# Mutating a helical minibinder against a DUF4468 protein

The starting design was a 69-residue minibinder of three helices, and the prediction could not place it reliably on its target, a DUF4468 domain-containing protein from Bacteroidales.

Target sequence: MKKILLLIYMMFPVLVMAQGHKGEVDECAPMKNGKVCYSDDVEIENTSKLEIFNAINAWAKKSYGKDVFLSNVNSNKNKGTIFVSSKVELLLNDTDKTIIKYKMRITCFDNRYTIEASDIVYQYDPLNDKKYKTYKAEDVIANNGDSNTIALIKDPKLFCNATFFFVENLFADVFDAAQNAESE

Starting binder: MLRDLEQVVRALVDEAFQDPTEEVERRIDELIEYLRALRDEADPKDASFIRRLILLLPIAKEFMIRRRQ

Modelled complex:
């Protein structure tokens, strides 16, 4: 019984991998117009454009407003848009890290907002000698870089996974802010 | 309902980072199978959201495996 189940299990994963789970394999580095771009379109019931904007804007200013050299928040109440430019440390694993730079754009509507994280760049020290190099996410996690450009990046999958986790947590924080909108 | 499911997934991912045991790994495998079944029955919008939730789990598993090396 166990030997038969193990054989079937091992054969089944191999067959599935060979046929290509395109969406699952490539989803850690989604693309829009040749650029790495994470996006979502989120519904918030019974909440006006202004309520959503005020909640997310307050969250953004609290989250990014402490150090203008590391982040910047620009918002437009009339358009309902919030733009963030930020630079933070990203853990790749227990012992390795990179600096990640990104831009985030949020557009608010009645009962809805859209969110985009893009223009992602890594500042990374691949030799651990304090000489940082700049890498575009498209070259590292979307496989658009030639072998010379990313030769010193031993494990691009760590960057892809860490970036995906970072962005999903960021999008979750925005949703939590929007869901806690106060009635005006 | 999907946001409740997101909370369950994220709690298990947090547990995987804090306490990477074989029991947590088995629970991740079970949740992946459940979510794949739910995704396959969902309409396109919900399926897209569930697909994003699923991806968090294999990534957490890979993190757990790398810690043992």
């Amino acid at each position: 019984m166990k030997k038969i189940l193990l054989l079937i299990y091992m054969m089944f994963p191999v067959l599935v991998m060979a046929q290509g789970h395109k969406g699952e394999v490539d989803e850690c580095a989604p693309m829009k117009n040749g650029k790495v771009c994470y996006s979502d379109d989120v519904e918030i019931e019974n909440t006006s454009k202004l309520e959503i904007f005020n909640a997310i804007n307050a969250w953004a200013k609290k989250s990014y407003g402490k150090d203008v050299f590391l982040s910047n928040v620009n918002s437009n109440k009339n358009k309902g848009t919030i733009f963030v430019s930020s630079k933070v440390e990203l853990l790749l694993n227990d012992t390795d890290k990179t600096i990640i730079k990104y831009k985030m754009r949020i557009t608010c509507f009645d009962n809805r907002y859209t969110i985009e994280a893009s223009d992602i760049v890594y500042q990374y020290d691949p030799l651990n000698d304090k000489k940082y190099k700049t890498y575009k996410a498209e070259d590292v996690i979307a496989n658009n870089g030639d072998s010379n450009t990313i030769a010193l990046i031993k494990d691009p999958k760590l960057f892809c996974n860490a970036t995906f986790f970072f962005v999903e947590n960021l999008f979750a924080d925005v949703f939590d802010a929007a869901q806690n909108a106060e009635s005006e | 309902m999907l946001r409740d499911l997101e909370q369950v997934v994220r709690a298990l991912v947090d547990e995987a980072f804090q306490d990477p045991t074989e029991e947590v790994e088995r629970r991740i495998d079970e949740l992946i199978e459940y979510l794949r079944a739910l995704r396959d029955e969902a309409d396109p919008k919900d399926a897209s959201f569930i697909r994003r939730l699923i991806l968090l789990l294999p990534i957490a598993k890979e993190f757990m495996i790398r810690r043992r090396q």

All structures and outcomes here were computed rather than measured, and real binding may differ. In each round, a script mutated the best binder so far, the parent, and the variant was compared with it.

## Round 1: L56M

Against the target, the L56M variant was predicted to perform worse than the parent. Methionine offered a more flexible hydrophobic side chain in the binder's third helix, but neither design docked convincingly, so contacts could not explain the difference.

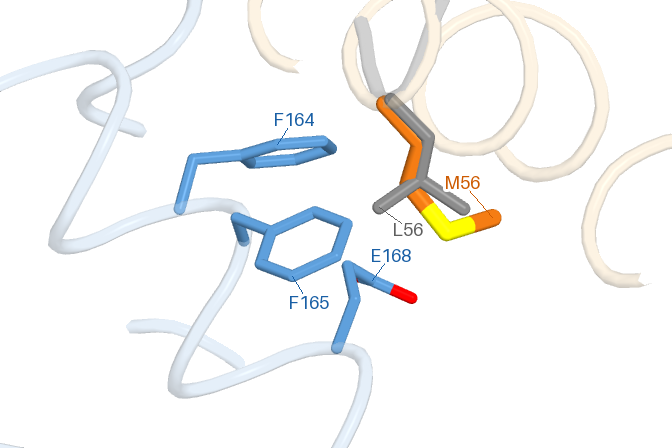
L56M near the target's F164, F165 and E168, with the old binder overlaid on the new pose, the old side chain gray, the new one orange and target residues blue. Here and below, any dashes link polar atoms that lie close in one sampled model; the description keeps to bonds found in a majority of the models.

## Round 2: R67T

In predicted binding, R67T was a step backward. It replaced a long, positive side chain near the end of helix 3 with a short, neutral one. The placement remained uncertain, leaving no contacts to interpret.

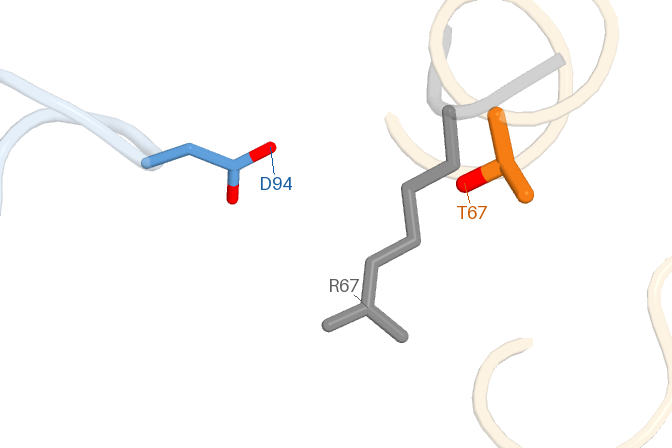
R67T, shown with the target's D94.

## Round 3: L56R

The modelled effect of L56R on binding was unfavorable. A charge in place of leucine did not settle the binder onto the target, and the starting design remained the parent.

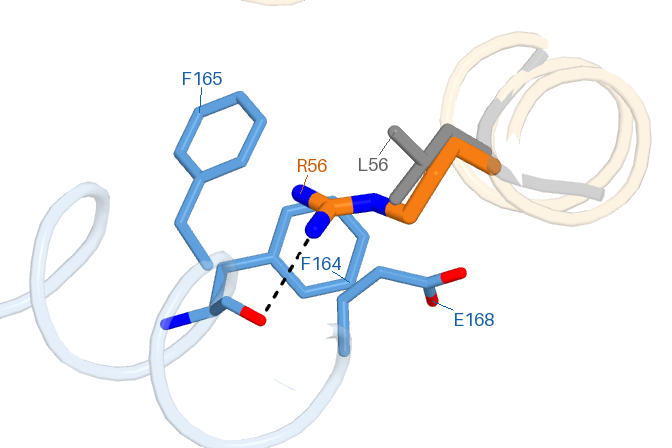
L56R near the target's F164, F165 and E168, with the old binder overlaid on the new pose.

## Round 4: E6Q

The E6Q variant was predicted to outperform the parent. The binder now took up a defined position, with Q6 in helix 1 resting against the target's A172. That part of the target is acidic, with E168, D173 and D176 on the same helix, so removing a negative charge probably eased repulsion. E6Q was carried forward.

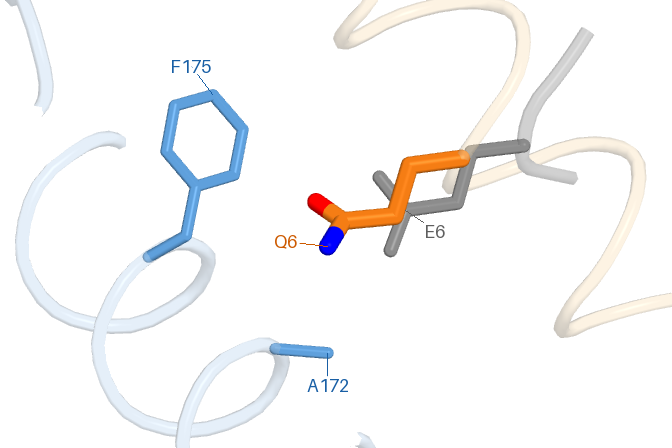
E6Q, shown with the target's A172 and F175.

## Round 5: R3H

For predicted binding, R3H was a setback. In helix 1, R3 had formed a salt bridge with the target's D40 and lain against V42 and F175. The shorter, mostly neutral histidine kept only F175, and the pose shifted. Losing the charge pair plausibly contributed.

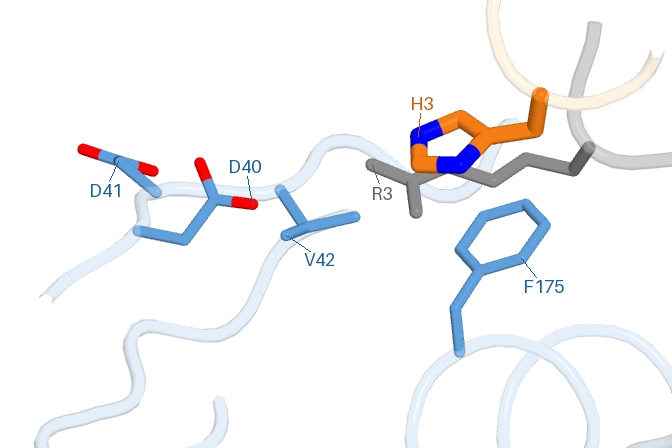
R3H, shown with the target's D40, D41, V42 and F175.

## Round 6: R3H + L31F

The computed effect of R3H + L31F was unfavorable. H3 touched the target's F175 and Q179, again giving up D40 and V42. Position 31, in helix 2, had no lasting target contact as either residue. The binder's L55 gained a contact with the target's E27, but the pair still fell short.

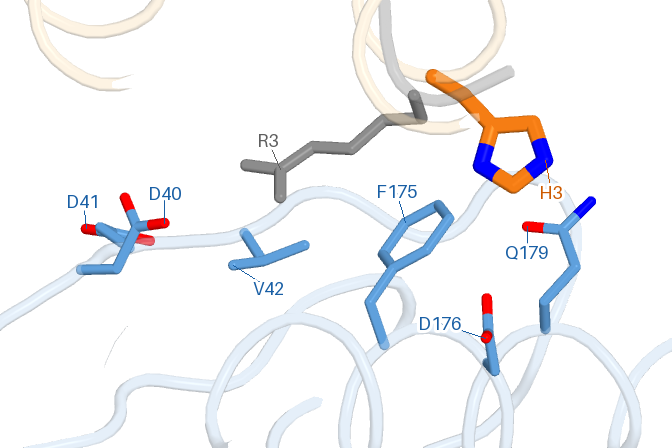
R3H, shown with the target's D40, D41, V42, F175, D176 and Q179.

## Round 7: R3D

Against the target, R3D was predicted to do far worse than the parent. The binder no longer had a reliable placement. Where histidine had merely removed the positive charge facing the target's D40, aspartate reversed it, and repulsion would explain the heavier penalty.

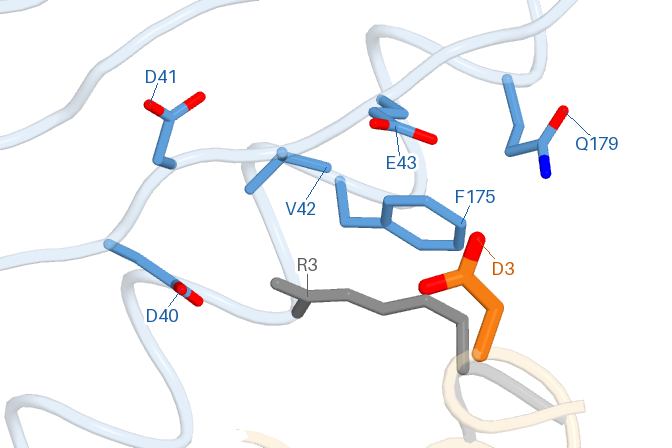
R3D on the earlier design's pose, with the target's D40, D41, V42, E43, F175 and Q179.

## Round 8: R3H + L56M

In predicted binding, R3H + L56M was an improvement over the parent. H3 again kept only the target's F175, while M56 met the same target residues as leucine had: F164, F165 and E168. The pose shifted, and both mutations were carried forward.

Since R3H alone had lost ground, L56M made the difference in this background, perhaps because flexible methionine fitted the aromatic rings better. Yet it had hurt the undocked starting design, so its value depended on the rest of the binder.

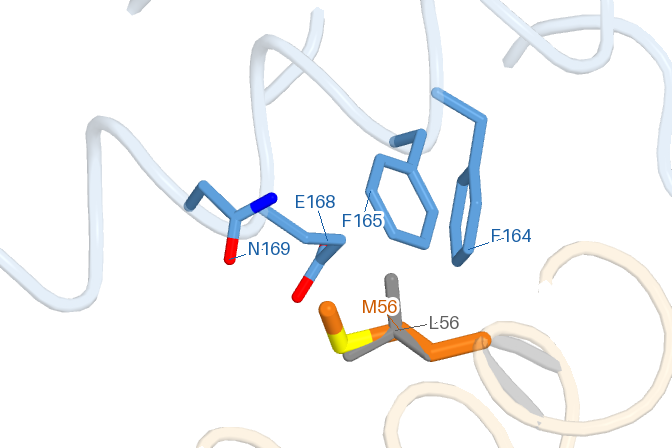
L56M near the target's F164, F165, E168 and N169, with the old binder overlaid on the new pose.

## Round 9: R10K

The predicted effect of R10K on binding was strongly unfavorable. From helix 1, R10 had hydrogen-bonded to the target's N169, leaned on A172 and formed salt bridges with D173 and D176. Lysine retained only D173, and the binder moved. Charge alone was apparently insufficient: arginine's broad guanidinium group can engage several partners in a way that lysine's amine cannot.

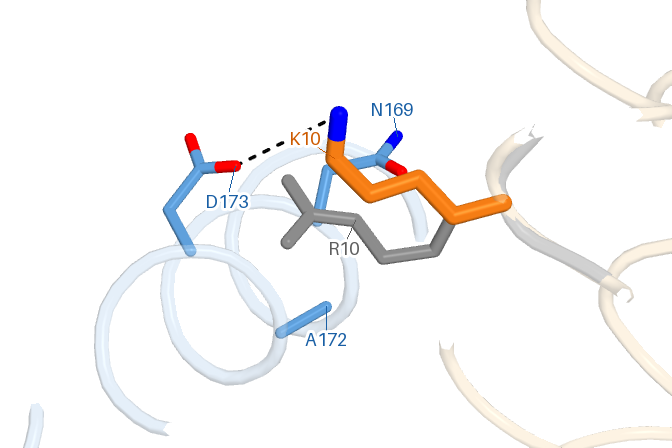
R10K near the target's N169, A172 and D173, with the old binder overlaid on the new pose.

## Round 10: A37G

The A37G variant was predicted to perform on par with the parent. Although the pose shifted, neither residue at this helix 2 position held a persistent contact with the target. Alanine was retained.

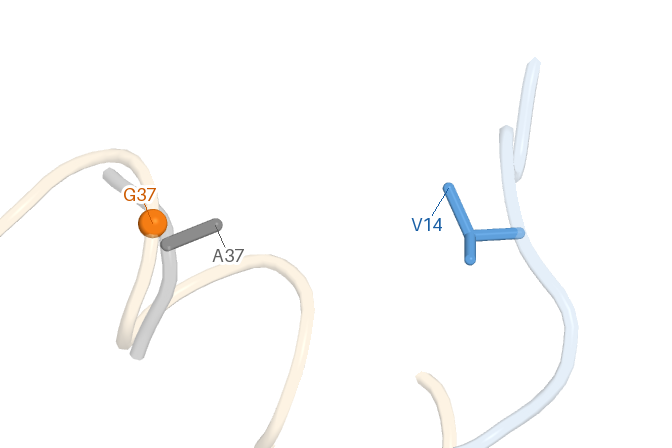
A37G, shown with the target's V14.

## Round 11: P58K

In modelled binding, P58K was a large improvement. Proline had made no regular target contact, whereas K58 formed a salt bridge with the target's E24 in an adjusted pose. Replacing a proline within helix 3 also restored a backbone hydrogen-bond donor and may have regularized the helix. Either effect could have helped, and P58K joined the parent.

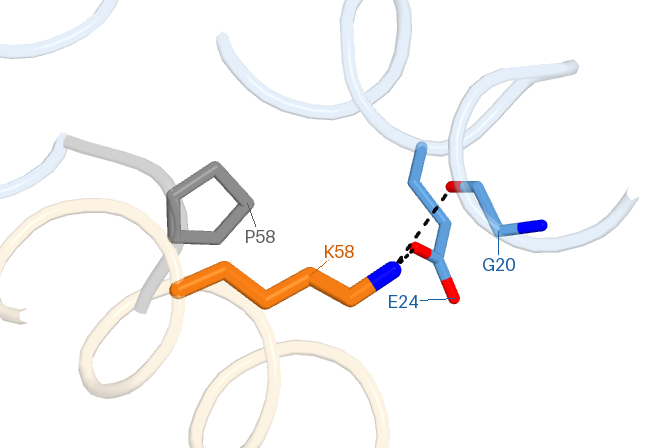
P58K, shown with the target's G20 and E24.

## Round 12: M56E + K58Y

The computed effect of M56E + K58Y was severely unfavorable, and the binder lost its defined position. Glutamate put a negative charge where methionine had nestled against the target's F164, F165 and acidic E168. Tyrosine removed the charge that had paired with the target's E24. Both were plausible liabilities, and this round could not separate them.

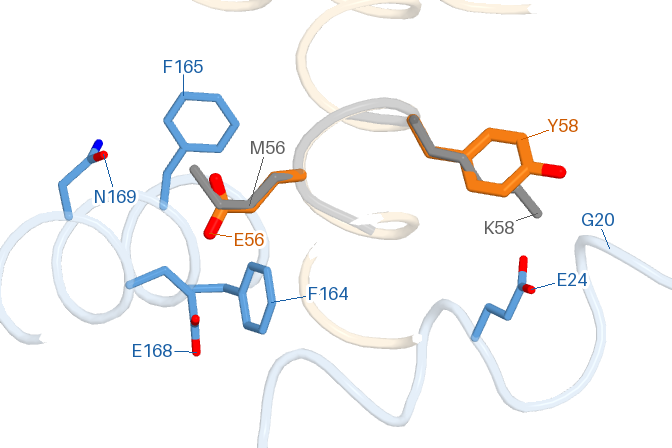
M56E + K58Y on the earlier design's pose, with the target's G20, E24, F164, F165, E168 and N169.

## Round 13: F49L

Against the target, the F49L variant was predicted to fare far worse than the parent. F49, in helix 3, had only grazed the target's D40; leucine made no sustained contact, and the pose changed. So small a contact hardly explains the loss. The ring may have supported the binder's own fold.

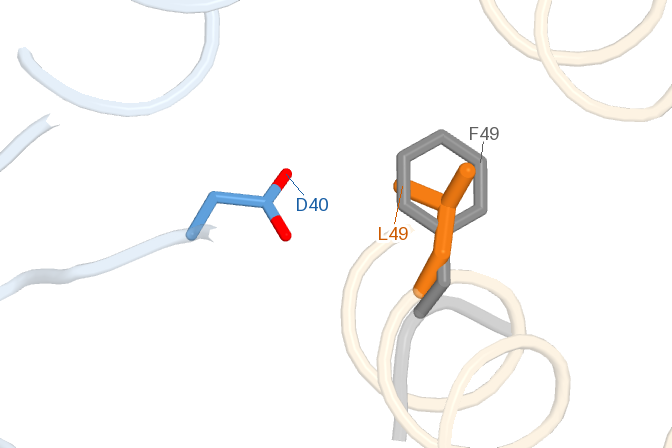
F49L, shown with the target's D40.

## Round 14: A60G

In predicted binding, A60G was a step forward, and it was kept. Alanine in helix 3 had just brushed the target's F165, while glycine had no stable target contact. Glycine usually destabilizes helices, and the contacts did not explain the gain. The pose shifted, so removing the methyl group may have let neighboring side chains seat better.

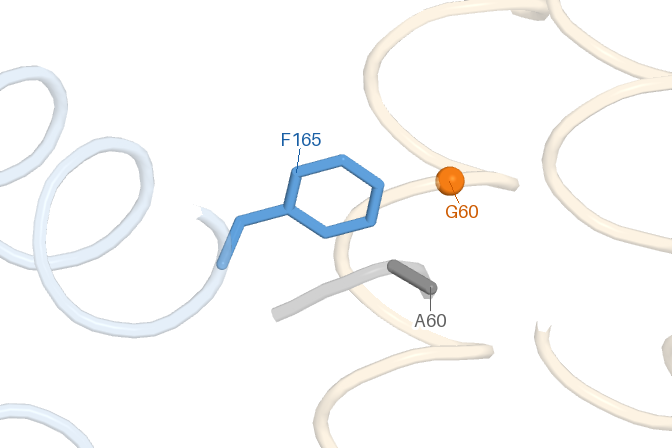
A60G, shown with the target's F165.

## Round 15: R52M + R66Y

The modelled effect of R52M + R66Y was strongly unfavorable, with no trustworthy docking left. Both positions lie in helix 3. R52 had formed salt bridges with the target's D40 and E168 while lying along F164 and E168; R66 had only skimmed N93 and L158. Methionine cannot make those salt bridges, so R52M was the likelier cause, though it was never tested alone.

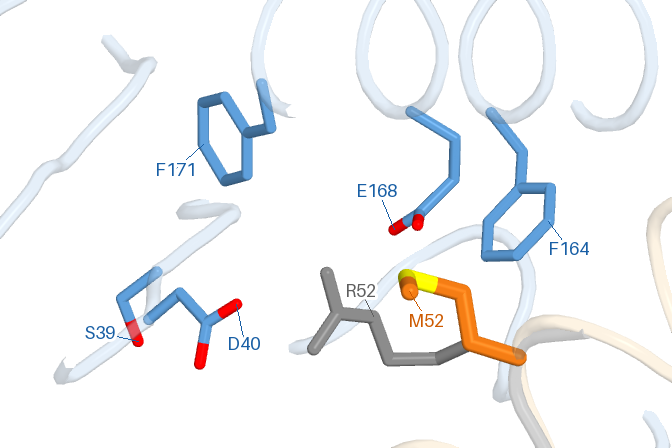
R52M on the earlier design's pose, with the target's S39, D40, F164, E168 and F171.

## Round 16: L55K

The L55K variant was predicted to perform far worse than the parent. L55, in helix 3, had sat against the target's C28 and F164, and with lysine the binder could not be placed with confidence. Even on this acidic target, pushing a positive charge into a hydrophobic contact was probably too costly.

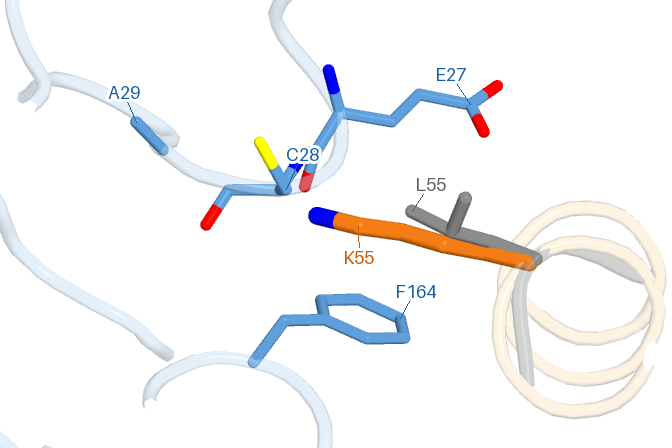
L55K on the earlier design's pose, with the target's E27, C28, A29 and F164.

## Round 17: E33A

In predicted binding, E33A was neither a gain nor a loss. Neither residue at this helix 2 position engaged the target, which may explain why removing a negative charge mattered little here. The parent was retained.

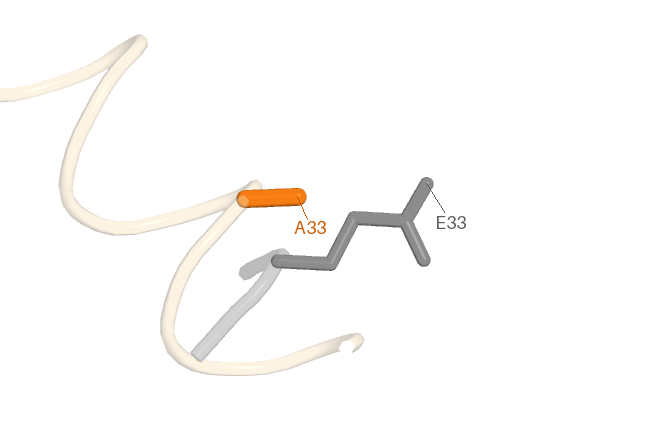
E33A, with no target residue close enough to be drawn.

## The resulting design

The best design, from round 14, carried R3H + E6Q + L56M + P58K + A60G. It was predicted to bind far better than the start, through a confidently modelled interface.

Final binder: MLHDLQQVVRALVDEAFQDPTEEVERRIDELIEYLRALRDEADPKDASFIRRLILMLKIGKEFMIRRRQ

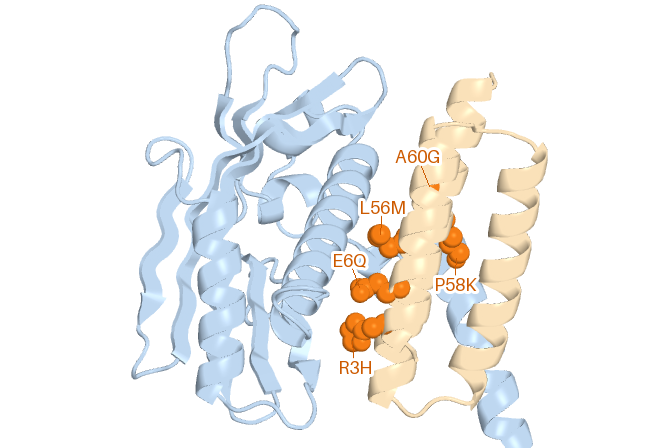
The final complex, with the target pale blue, the binder pale orange and side chains that differ from the start as orange spheres.

## What this target wants

The predictions favored a hydrophobic center bordered by positive and polar side chains, presented by helices 1 and 3. The binder's V13, F17, L55, M56 and I59 covered the target's F164 and F165, with L55 also reaching C28 and I59 reaching N161. Nonpolar side chains suited this patch, and every variant that put a charge at 55 or 56 fared worse.

Around that center, the models favored arginine at binder position 10, facing the target's N169, D173 and D176; lysine was a poor substitute. The binder's R52, bridging the target's D40 and E168, also looked worth keeping. Neutral glutamine suited position 6, beside the target's A172, and histidine at position 3 was acceptable against F175 when accompanied by M56. At the edges, the binder's Q7 hydrogen-bonded to the target's D176, K45 to the backbone of D41, F63 lay against N93, and R67 paired with D94.

Some preferences seemed to concern the binder's shape: phenylalanine at 49, glycine at 60, and lysine rather than proline at 58, whose salt bridge to the target's E24 was not among the final contacts. Helix 2 tolerated small residues at 33 and 37 without benefit. Above all, the predictions argued against acidic side chains at binder positions 3 and 6, and against charges in the hydrophobic center.